# Editing a nanobody against a PqqD family protein

Our target is a PqqD family protein from Pseudoalteromonas phenolica: MSDNNITLNSTVSRKDDVLDCNVDNETVLMSMDTGSYISTNKQAAIIWELIEQPKNITDIVKALTLSFNVDTEQCQSDVLSFIANMQKENLVTIQN

Our starting binder is this nanobody: EVQLVESGGGLVQAGGSLRLSCVASGITVSTALLAWYRQPPGNERDWVATIGKSVILYADSVKGRFTVSRDNAKNTLYLQMNSLEPEDTATYYCWDLRRDIWGQGTLVTVSS

Predicted starting complex, target first:
């Protein structure tokens, strides 16, 4: 049964035990709890920087839309997908 | 109060170089998430580069020609622009992504 309810009103926080490092102009995130990791693209790297403090998804979308001059609805979809992936990889928590 | 003030723009011939400065007050440049943007005449603004604590990112169109950097002692963000092309003509802005604060901009004109 689906239990993920990530919406534009959700707030995203980094999990405490996530390491980040910059390797060859990419940011790599790793969960120390699970050993899971991802290499981020440009948008995901900015999202990670933005959520150094808890941040509402609407505010993330605004910052990325301005950063890349892209359509707001496409940006919303992309951000939700990135956040869902980060949650799946145990890198963030979601508060509704 | 947070302020960002750009300078260093001007007229330069194609192939030339300029260094833009963005002096910050009210924030600490070494820990901020800052970006350079540009708005060509009559066009939408374009992202140029972003610098944060753990990232430095460039648009594909400027990678290898432009370098973003910080001088923490002067609380200043720089954009070194080399091998300038007429397509680089724009008003250049610095932006604090977290606070949504922009500078007033500095005009760069690249002539052929």

Residues are numbered sequentially along each chain, without an antibody numbering scheme. The site is largely helical, running from the target's Lys42 through Ile46, Glu49 and Leu50, and from Lys62 through Ser67, with strand and loop residues alongside. The nanobody meets it with all three CDRs and part of its framework. Every structure and binding change here is computed, not measured in a lab.

## G52Q/R98K

The G52Q/R98K variant is predicted to be a far weaker binder than the running best, our starting design. Originally, Gly52 in CDR2 only grazes the target's Glu49, while Arg98 in CDR3 hydrogen-bonds to that residue's backbone and forms a salt bridge with the target's Glu52. The variant has no reliable pose, and we cannot separate the edits' effects.

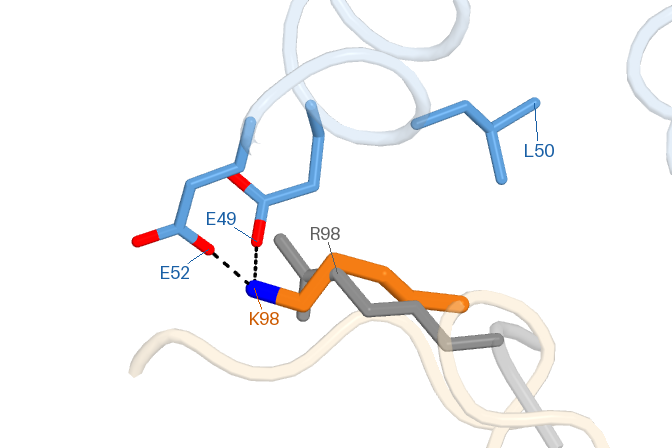
R98K near the target's Glu49, Leu50 and Glu52, with the old side chain gray, the new one orange and target residues blue. Each close-up shows one of several predicted models, with close polar atoms joined by dashes; the description keeps to bonds found in a majority of the models.

## G52Y/V55M/Y58W/R98N

Let's talk about G52Y/V55M/Y58W/R98N. It greatly hurts predicted binding. These edits enlarge three CDR2 residues, including Val55, which rests against the target's Glu49, and remove the binder's charge at 98. Crowding or a lost salt bridge could be responsible, but again there is no trustworthy pose to inspect.

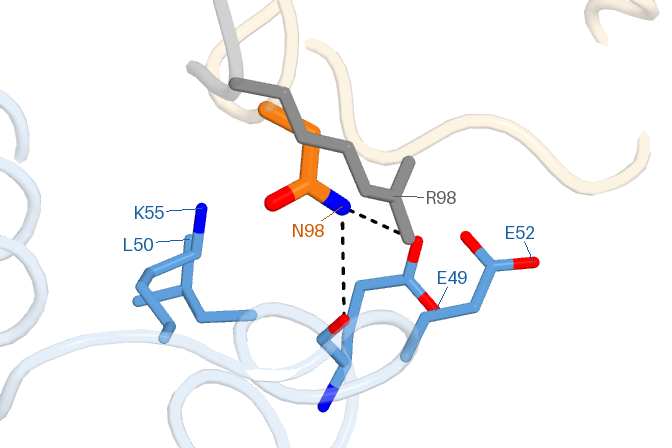
R98N near the target's Glu49, Leu50, Glu52 and Lys55.

## Y58A/D100S

Following Y58A/D100S, the binder is expected to bind about as strongly as before. In CDR2, the backbone hydrogen bond from position 58 moves from the target's Lys42 to Asn25, so the tyrosine ring seems dispensable. In CDR3, Ser100 only brushes the target's Leu66, as Asp100 does.

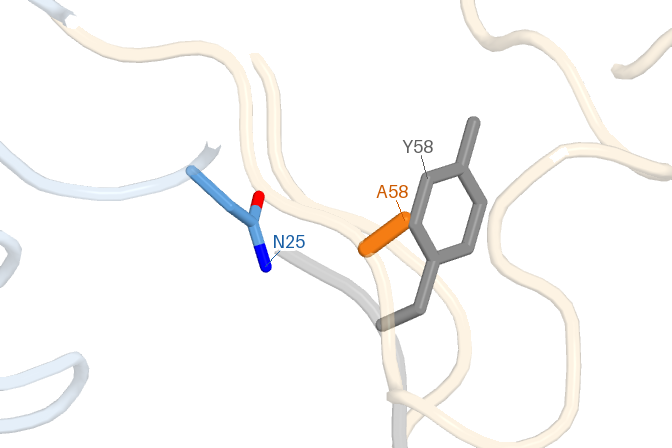
Y58A beside the target's Asn25.

## K53R/W95Y

The binder bearing K53R/W95Y performs like the running best in the prediction. Arg53 in CDR2 keeps the lysine's salt bridge to the target's Glu52 but drops its other contacts. Tyr95 in CDR3 loses the tryptophan's packing on the target's Leu66 and Ser67. The contacts don't explain why these losses cost so little.

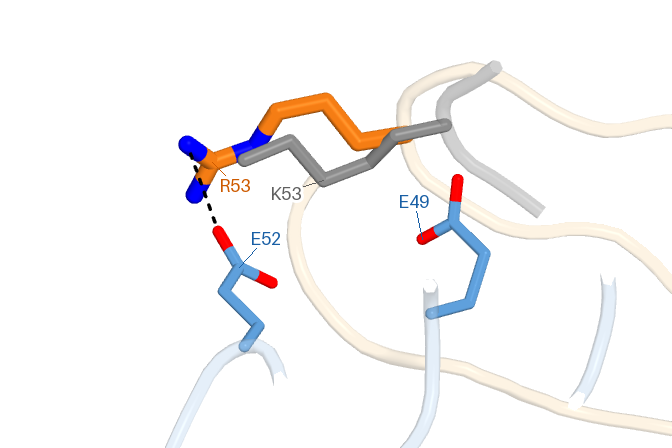
K53R near the target's Glu49 and Glu52.

## Y58I/W95H

The Y58I/W95H variant's modelled binding parallels the running best. The binder's Ile58 makes no lasting contact, and His95 hardly reaches the target's Leu66. Neither original aromatic residue looks essential here, and we keep the starting design.

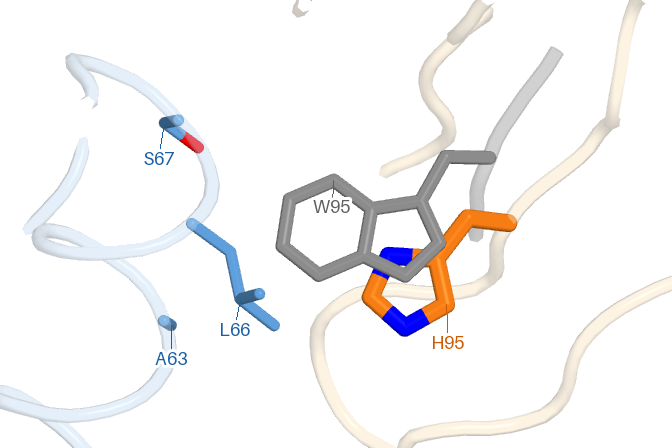
W95H near the target's Ala63, Leu66 and Ser67.

## D100Y

The D100Y variant is predicted to be a stronger binder than the running best. Where the aspartate only skims the target's Leu66, Tyr100 lies against Lys62, Ala63 and Leu66. A broad ring plausibly suits the nonpolar parts of this helix better than a short, charged side chain. The binder's Trp95 also gains a hydrogen bond to the target's Ser67. We carry D100Y forward.

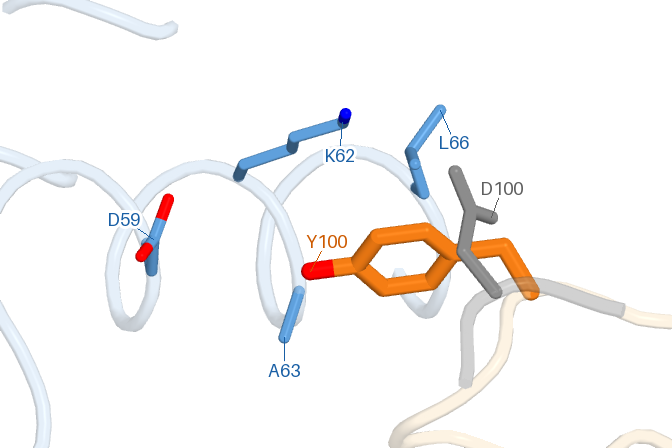
D100Y near the target's Asp59, Lys62, Ala63 and Leu66.

## G52S

Let's talk about G52S. It sharply reduces predicted binding. Replacing the glycine beside the target's Glu49 leaves no dependable pose. Perhaps, in this arrangement, CDR2 has no room for even a small side chain there.

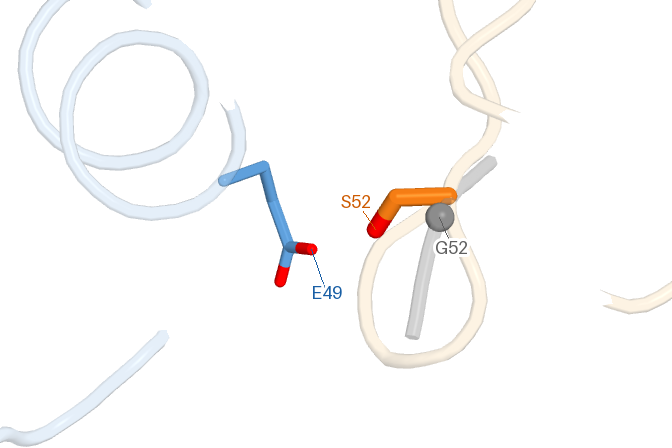
G52S beside the target's Glu49.

## L57D

Following L57D, the binder is expected to bind more weakly. Leu57 in CDR2 packs against the target's Asn25, Lys42 and Ile46. Aspartate keeps only Lys42, adding a salt bridge to it. In this setting, the charge pair apparently fails to repay the lost packing.

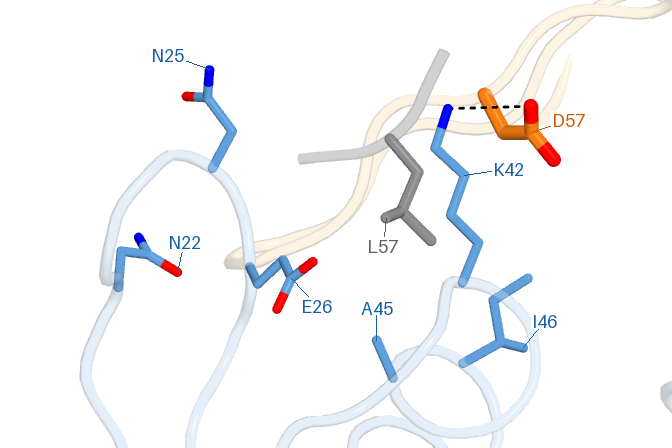
L57D near the target's Asn22, Asn25, Lys42 and Ile46.

## S54Q

The binder bearing S54Q underperforms the running best in the prediction. Ser54 in CDR2 hydrogen-bonds through its side chain to the target's Glu49, whereas glutamine bonds to Asp20 instead. The binder's Ile56 and Tyr58 lose backbone bonds to the target's Asn22 and Asn25, suggesting that the loop is disturbed.

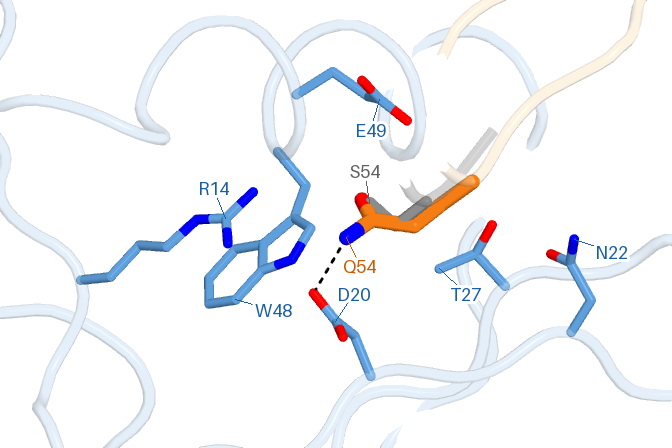
S54Q near the target's Asp20, Asn22, Thr27 and Glu49.

## S54A/L57I/Y58G/L97I

The S54A/L57I/Y58G/L97I variant's modelled binding falls short of the running best. Ala54 cannot make the serine's side-chain bond to the target's Glu49, and binder positions 57 and 58 both lose the target's Asn25. In CDR3, Leu97's packing on the target's Ser67 gives way to glancing contacts. Any of these losses could contribute.

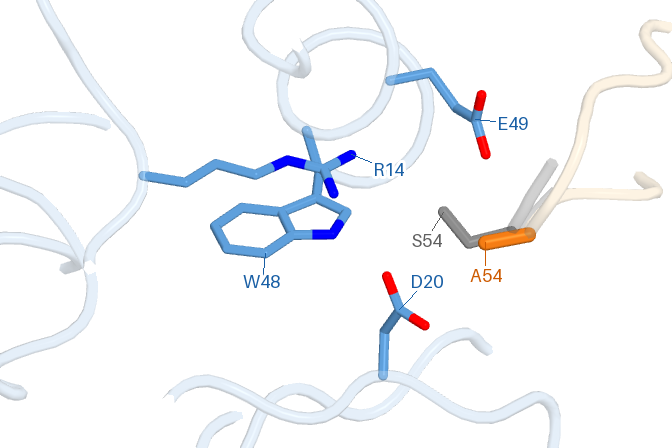
S54A near the target's Arg14, Asp20, Trp48 and Glu49.

## T50N

The T50N variant is predicted to be a weaker binder than the running best. Thr50 in CDR2 scarcely meets the target's Ile46, while asparagine presses against it. A polar amide may be a poor partner for that hydrophobic residue, and the binder's Tyr58 also loses its backbone bond to the target's Lys42.

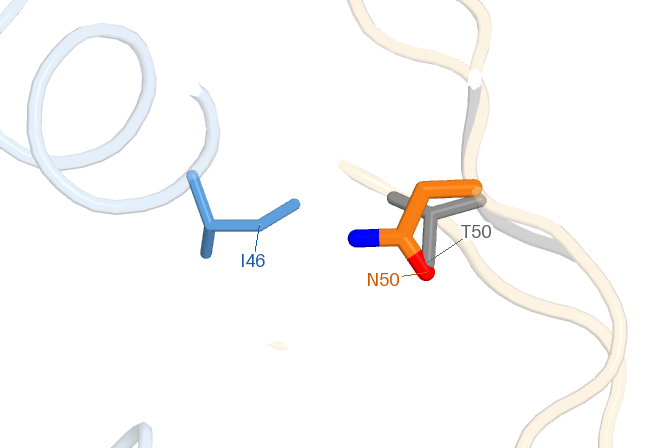
T50N beside the target's Ile46.

## W95T

Let's talk about W95T. It hurts predicted binding. The binder's Trp95 packs on the target's Leu66 and hydrogen-bonds to Ser67, while threonine hardly reaches Leu66. Yet tyrosine and histidine also make little contact and are tolerated in their variants, so contact loss alone doesn't explain this. The running best still carries only D100Y.

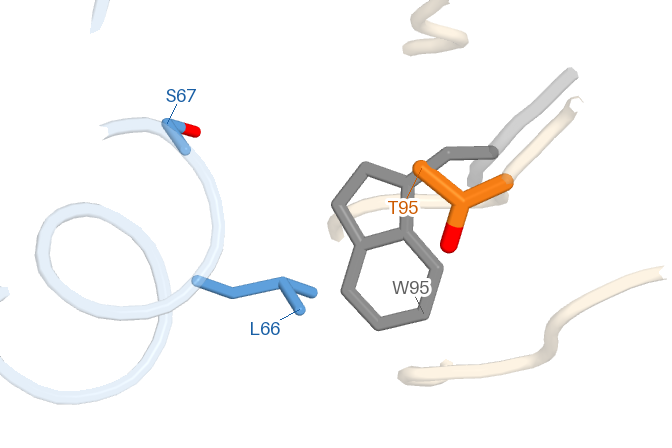
W95T near the target's Leu66 and Ser67.

## S54L/L57D/W95L/L97V

Following S54L/L57D/W95L/L97V, the binder is expected to bind more strongly, and its pose shifts. Leu54 gives up the serine's side-chain bond but packs against the target's Thr27 and Glu49. Asp57 forms a salt bridge with the target's Lys42 and now reaches Phe68. Leu95 keeps contact with the target's Leu66, and Val97 moves from Ser67 to Ala63.

The framework resettles too: Tyr37 switches its hydrogen bond from the target's Ser67 backbone to that of Leu66, and Trp47 takes up the Ser67 backbone. Notice that L57D is unfavorable alone, so its value seems to depend on its neighbors. We carry all four edits forward without crediting any one.

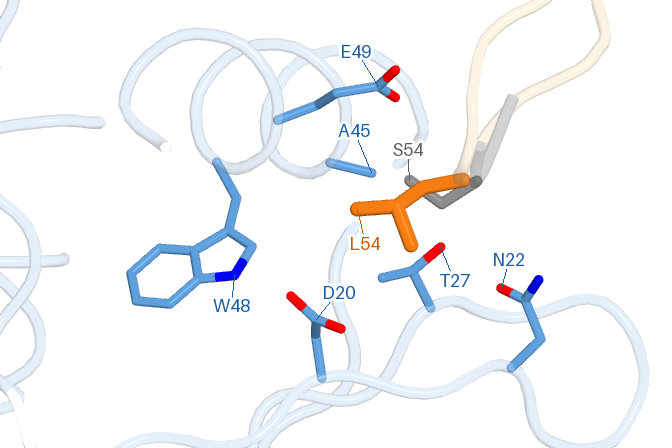
S54L near the target's Thr27, Ala45 and Glu49, with the old binder laid onto the new pose.

## G52S

The binder bearing G52S outperforms the running best in the prediction. The glycine only grazes the target's Glu49, but serine hydrogen-bonds to it. This same edit leaves the earlier design without a reliable pose, so the shift has presumably made room for a hydroxyl facing the glutamate. We keep Ser52.

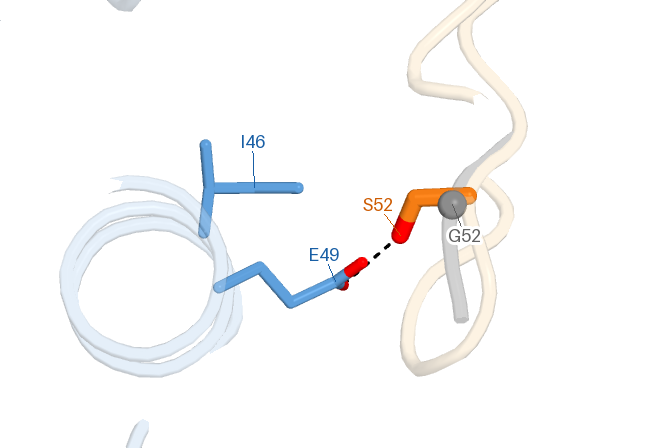
G52S near the target's Ile46 and Glu49.

## L33I/K53R

The L33I/K53R variant's modelled binding surpasses the running best. In CDR1, Leu33 packs on the target's Ile46, while isoleucine also reaches Leu50. Arg53 keeps the lysine's backbone bond to the target's Glu49 and adds a salt bridge with Asp20, despite the like charge of nearby Arg14. The binder's Arg98 also regains its salt bridge with the target's Glu52. Either edit could be helping, and both go forward.

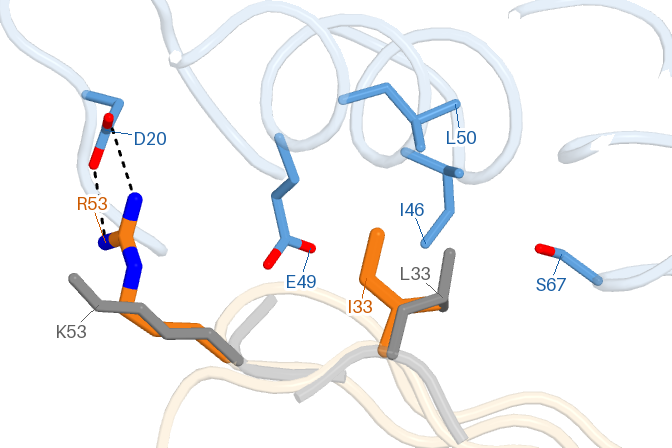
L33I/K53R near the target's Asp20, Ile46, Glu49 and Leu50.

## S52G

The S52G variant is predicted to be a weaker binder than the running best. Restoring glycine removes the hydrogen bond to the target's Glu49, which supports the idea that the hydroxyl matters in this pose. Ser52 stays.

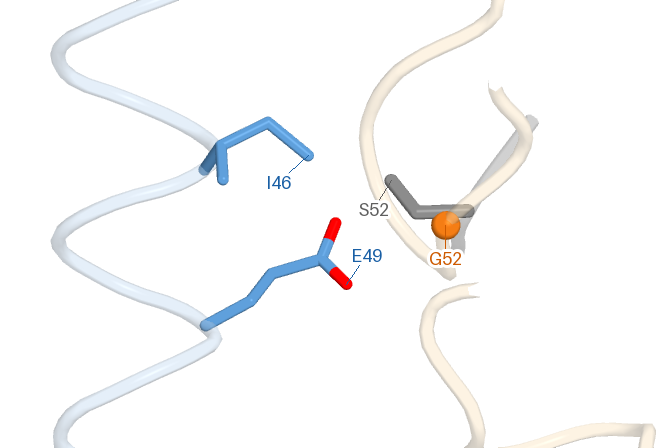
S52G near the target's Ile46 and Glu49.

## What this target wants

The overall best design carries L33I/G52S/K53R/S54L/L57D/W95L/L97V/D100Y. It has a confidently modelled interface and is predicted to bind far better than the start.

Here is its sequence: EVQLVESGGGLVQAGGSLRLSCVASGITVSTAILAWYRQPPGNERDWVATISRLVIDYADSVKGRFTVSRDNAKNTLYLQMNSLEPEDTATYYCLDVRRYIWGQGTLVTVSS

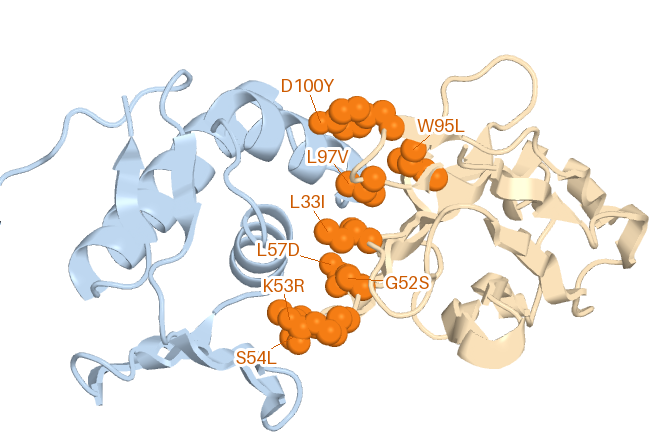
The final complex, with the target pale blue, the binder pale orange and side chains that differ from the start as orange spheres.

The predictions favor nonpolar cover for the target's helices. That means an aromatic ring at binder position 100 against Lys62 and Leu66, with aliphatic residues at 95 and 97 on Leu66 and Ala63. Aliphatic residues at 33, 54 and 55 cover the target's Leu50, Ala45 and Ile46, while framework Tyr37 and Trp47 hold its backbone at Leu66 and Ser67.

They also favor matched polar partners. The target's Glu49 takes a hydroxyl from binder position 52 and backbone bonds from 53 and 54. Arginines at 53 and 98 pair with the target's Asp20 and Glu52, and aspartate at 57 pairs with Lys42.

The predictions argue against Asn50, Gln54 and Thr95 in the binder, at least in the earlier pose, and against bulky residues at 52, though those appear only alongside other edits. Above all, avoid judging an edit apart from its setting: Ser52 and Asp57 are each unfavorable in the earlier pose, yet both belong to the best predicted design.